Client: What about the arginine on the helical face of prefoldin subunit 4, our target? It sits beside leucines, offering both charge and a greasy surface.

The target sequence is: MSEVVVTKDDQASINLFGRLNNRYHEASNELASLKKKLEDLEEASNEIMISDEDNTKYLLGEVFVRVENDEADELIDNETERSKAEIEKLHEEMNQAKSKMEELKVVLYAKFGNNINLEED

The starting nanobody is: QVQLVESGGGLVQAGGSLRLSCAASGSIFDIFSMGWYRQAPGKQRELVAVIIPGILAKYADSVEGRSTISSDNAKNTVYLQLSSLKPEDTAVYYCNADVVSDDPSSFFEDYWGQGTQVTVSS

Consultant: The binder's CDR1 and CDR3 loops both reach that arginine, Arg19. All structures and binding effects here are predicted, not measured. Numbering runs sequentially along each chain, without an antibody scheme.

Client: Taking the starting binder as the reference, are Phe32→Glu in CDR1 and Ser106→Glu in CDR3 harmful or helpful?

Consultant: Harmful, by prediction, and no reliable pose emerges. Phe32 lies against the target's Leu16, Lys100 and Leu104, while Ser106 only grazes its Lys89. A charge among leucines may be costly, though either change could be responsible.

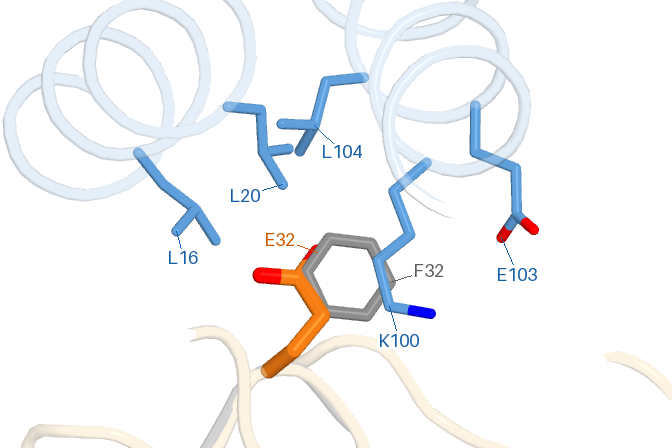
Phe32→Glu, overlaid on the earlier pose near Leu16, Lys100 and Leu104, with the old side chain gray, the new orange and target residues blue. In every panel, a dashed line is a polar contact in that particular model; the text follows the consensus of the predictions, so the two can differ.

Client: What affinity change is expected from Ser101→Glu and Asp102→Gln in CDR3?

Consultant: None to speak of. Position 101 still only brushes the target's Arg19, and Gln102 rests against it where aspartate forms a salt bridge. The binder's Lys58 also loses its bridge to Glu103, so neither bridge seems essential.

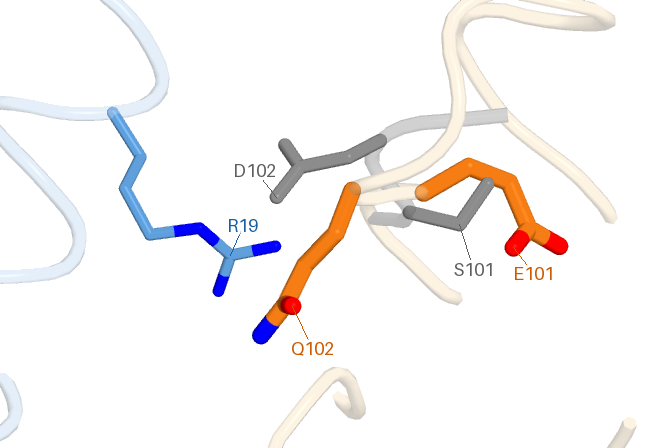
Ser101→Glu and Asp102→Gln beside the target's Arg19.

Client: Would Asp102→Tyr with Ser105→Asp, also in CDR3, bind less well?

Consultant: No, it is predicted to bind better and becomes the reference. Tyr102 trades the salt bridge for packing against the target's Arg19, which gains a backbone hydrogen bond with the binder's Ser101. Position 105 loses its backbone bond to the target's Lys89. Neither change can take sole credit.

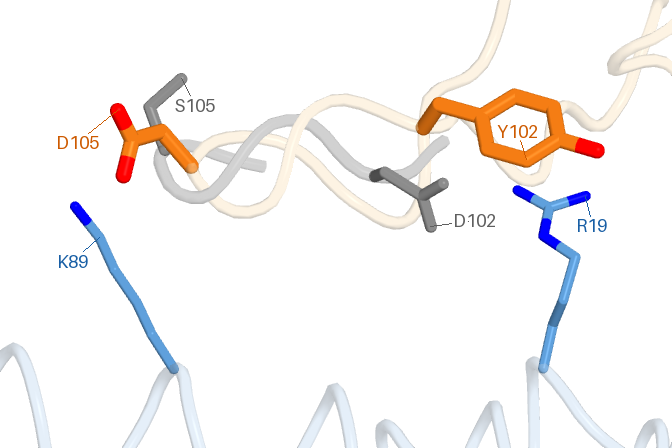
Asp102→Tyr and Ser105→Asp with the target's Arg19 and Lys89.

Client: With Phe32→Tyr and, in CDR3, Phe108→Thr, would binding get stronger?

Consultant: No, predicted binding weakens greatly, leaving no dependable pose. Phe108 nestles among the target's Leu20, Glu93, Gln96, Ala97 and Lys100. Threonine is probably too small for that space, and Tyr32 brings a hydroxyl toward leucines.

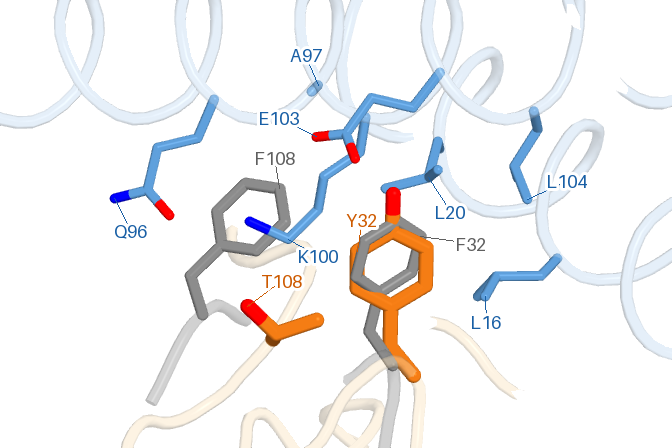
Phe32→Tyr and Phe108→Thr, overlaid on the earlier pose near the target's Leu16, Leu20 and Lys100.

Client: Do Tyr102→Gln and Phe108→Trp weaken the interaction?

Consultant: Yes, severely in the prediction, with no trustworthy pose. Glutamine at 102, beside the target's Arg19, is tolerated in an earlier round, so suspicion falls on tryptophan, which may overfill Phe108's niche.

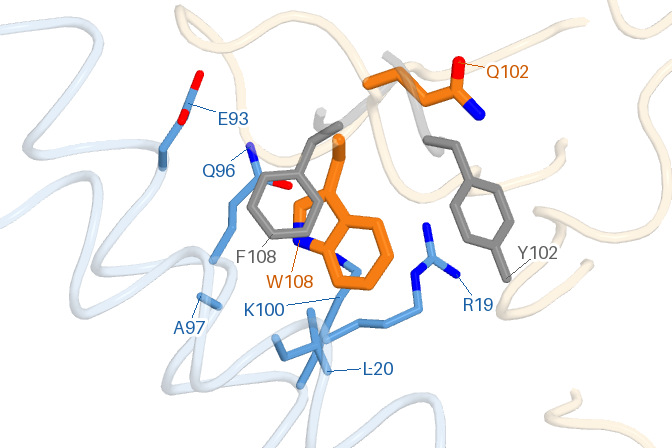
Tyr102→Gln and Phe108→Trp, overlaid on the earlier pose near the target's Arg19, Leu20 and Lys100.

Client: Are Phe32→Lys and, in CDR2, Pro53→Asn harmful or helpful?

Consultant: Very harmful, as modelled, and again the pose is uncertain. Pro53 only skims the target's Asp9, so has little contact to lose. Lys32 would put a positive charge near the target's Lys100 and leucines, plausibly the bigger problem.

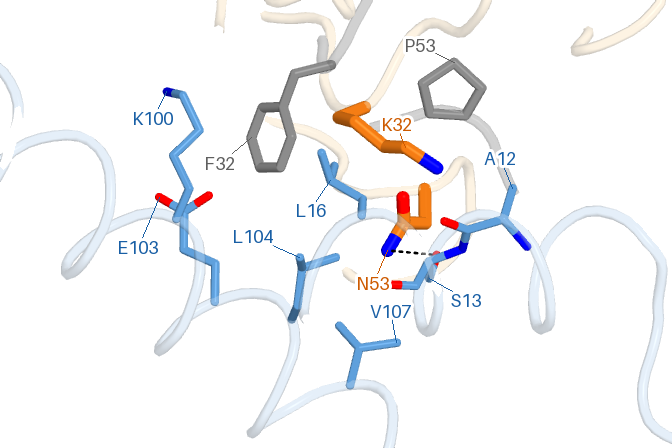
Phe32→Lys and Pro53→Asn near the target's Ser13, Leu16, Lys100 and Leu104.

Client: What is expected of Pro53→Arg with Tyr102→Asp?

Consultant: An increase in predicted affinity, making this the reference. Arg53 reaches much farther than proline, hydrogen-bonding to the target's Ser13 and Asp9 backbone while lying along Leu104 and Val107. Asp102 makes no steady contact here, so arginine is the likelier contributor. The binder's Leu56 also gains packing, while its Val100 loses some.

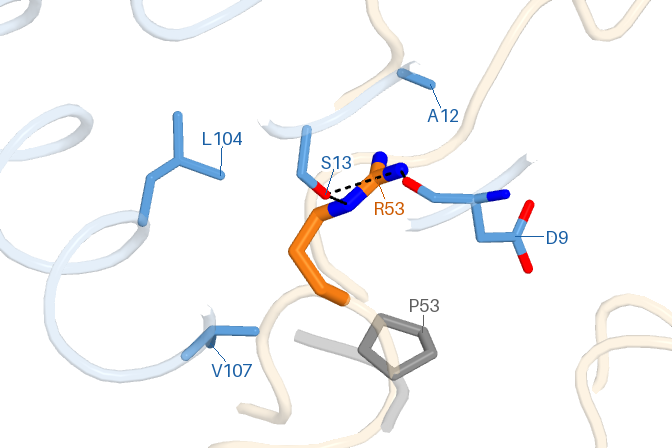
Pro53→Arg near the target's Asp9, Ser13, Leu104 and Val107, with the old binder overlaid on the new pose.

Client: Would Ile52→Phe with Ile55→Val, both in CDR2, bind less well?

Consultant: Yes, by prediction, so the reference stays. Position 52 still meets the target's Glu103, and 55 its Val107, so the contacts don't explain the decline.

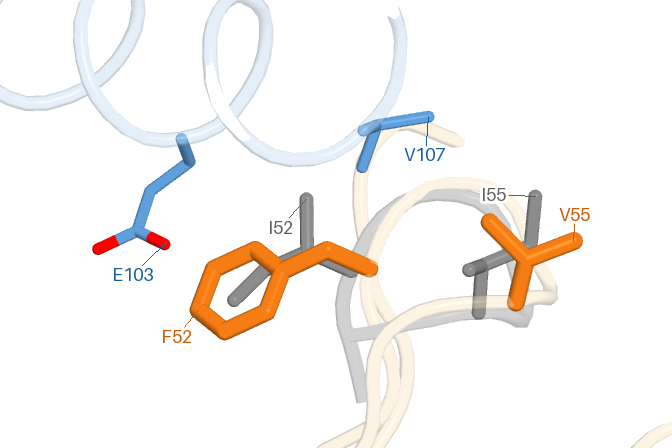
Ile52→Phe and Ile55→Val beside the target's Glu103 and Val107.

Client: Would Arg53→Lys with Asp98→Asn in CDR3 strengthen binding?

Consultant: No, modelled binding stays about the same, and so does the reference. Lysine, also long and positive, loses the bond to the target's Asp9 but keeps Ser13, Leu104 and Val107. Asn98 replaces a salt bridge to the target's Lys100 with a hydrogen bond.

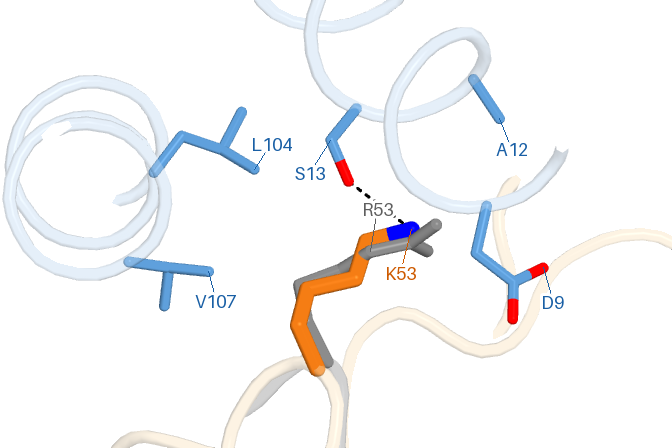
Arg53→Lys near the target's Asp9, Ser13, Leu104 and Val107.

Client: Do Ser106→Asn and Glu109→Gln in CDR3 weaken the interaction?

Consultant: No, it is predicted to tighten, and this becomes the reference. Neither position touches the target steadily before or after, so the effect may be indirect. In CDR1, Phe29 settles against the target's Lys8 and Ala12 and Asp30 bridges to Arg19, while some packing elsewhere lapses.

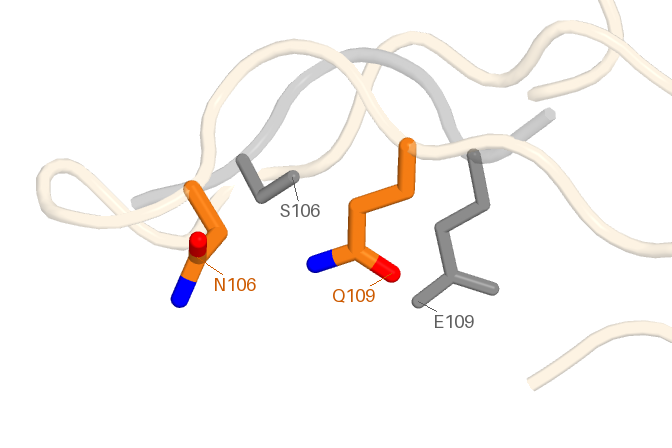
Ser106→Asn and Glu109→Gln, with no target residue close enough to draw.

Client: Are Phe29→Glu and Arg53→Asn harmful or helpful?

Consultant: Harmful, the prediction says. Glu29 gives up the ring's contact with the target's Lys8 and Ala12. Asn53 keeps Ser13 and Leu104 but appears too short for the target's Asp9 and Leu16. Either loss could matter.

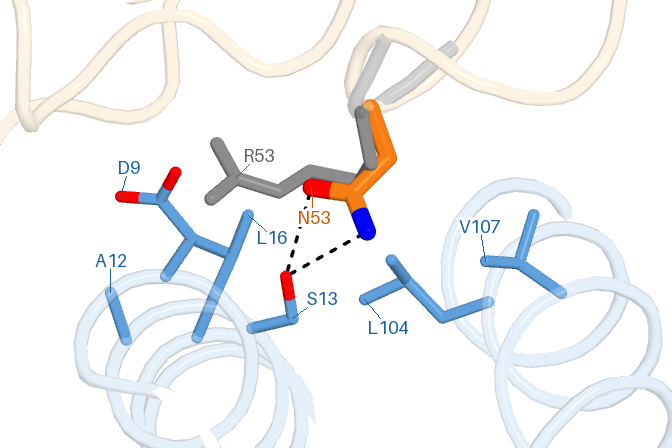
Arg53→Asn near the target's Asp9, Ser13, Leu16 and Leu104.

Client: What affinity change is expected from Arg53→Gly with Phe107→Val in CDR3?

Consultant: A large predicted decrease. Glycine, lacking a side chain, gives up arginine's bonds and packing and hardly reaches the target's Asp9 and Ser13. Val107 keeps the target's Arg23 but loses Leu20. Both changes remove bulk, probably leaving gaps.

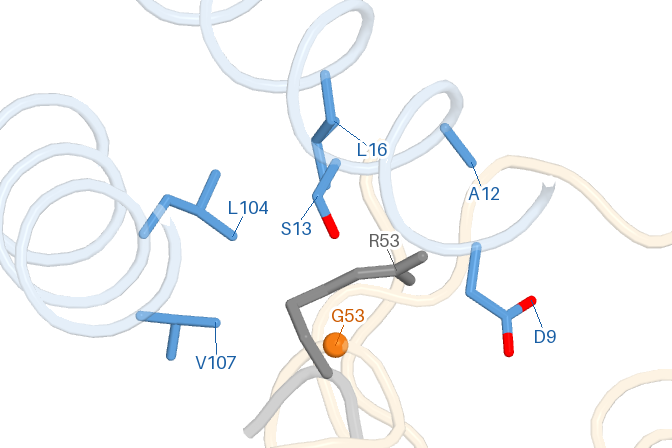
Arg53→Gly near the target's Asp9, Ser13, Leu16 and Leu104.

Client: Would Phe32→Leu with Ile52→Leu bind less well?

Consultant: No, about as well in the model, so the reference holds. Leu32 keeps the target's Lys100 and trades Glu103 and Leu104 for Leu16, while Leu52 keeps Glu103 and picks up Leu104. Position 32 apparently needs nonpolar character more than a ring.

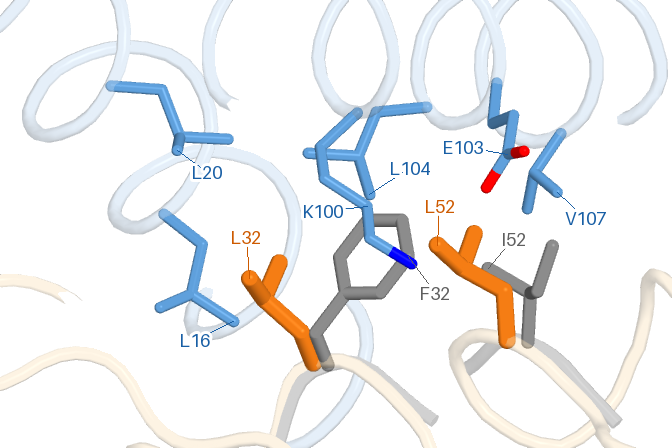
Phe32→Leu and Ile52→Leu near the target's Leu16, Lys100, Glu103 and Leu104.

Client: Would Asp30→Leu with Phe108→Leu strengthen binding?

Consultant: No, computed binding weakens instead. Leu30 exchanges the bridge to the target's Arg19 for packing against Asp9 and Ala12. Leu108 meets the target's Leu16 and Lys100 but vacates the niche around Leu20 and Ala97, suggesting that greasiness alone is insufficient there.

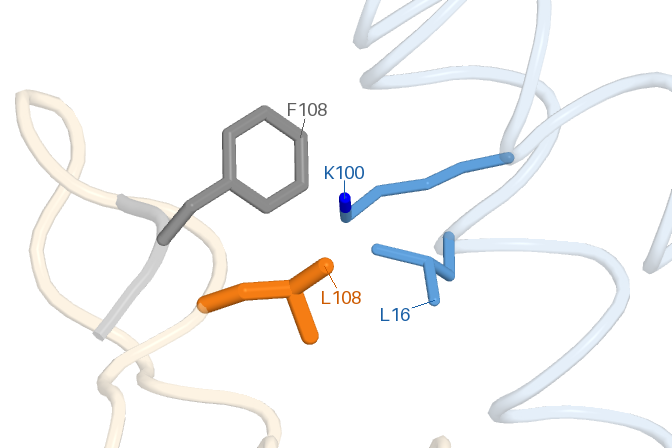
Phe108→Leu near the target's Leu16 and Lys100, with the old binder overlaid on the new pose.

Client: Do Ile52→Met and Phe108→Asn weaken the interaction?

Consultant: Yes, they are predicted to weaken it. Met52 extends from the target's Glu103 to Leu104 and Val107, while Asn108 swaps the ring's packing for hydrogen bonds to its Gln96 and Lys100. Those gains apparently don't replace the ring.

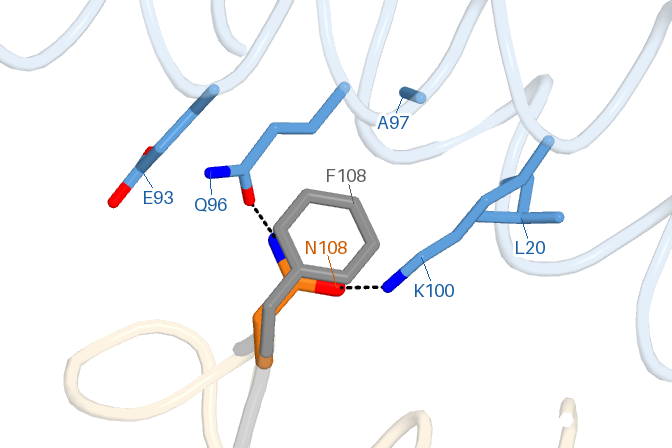
Phe108→Asn near the target's Leu20, Gln96, Ala97 and Lys100.

Client: Which design comes out best?

Consultant: The one carrying Pro53→Arg, Ser105→Asp, Ser106→Asn and Glu109→Gln, with position 102 back at aspartate. It is predicted to bind far better than the start, with a confidently modelled interface.

Its sequence is: QVQLVESGGGLVQAGGSLRLSCAASGSIFDIFSMGWYRQAPGKQRELVAVIIRGILAKYADSVEGRSTISSDNAKNTVYLQLSSLKPEDTAVYYCNADVVSDDPDNFFQDYWGQGTQVTVSS

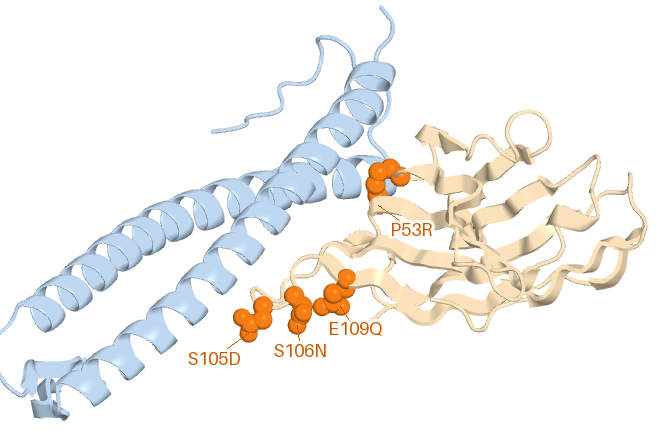
The final complex, with the target pale blue, the binder pale orange and side chains that differ from the start as orange spheres.

Client: So what does this target want from a binder?

Consultant: The predictions favor phenylalanine at binder position 108, filling the niche by the target's Leu20, Ala97 and Lys100. They favor phenylalanine or leucine at 32, and a long, positive side chain at 53, reaching the target's Ser13 and Leu104. The binder's Phe29, Phe107, Ile52 and Ile55 supply surrounding packing. Its Asp30 and Asp102 pair with the target's Arg19, and Asp98 with Lys100, though 98 and 102 tolerate neutral replacements.

They disfavor polar or charged residues at 32, short ones at 53, and smaller or larger ones at 108. Because the changes come in pairs, each of these preferences remains an inference.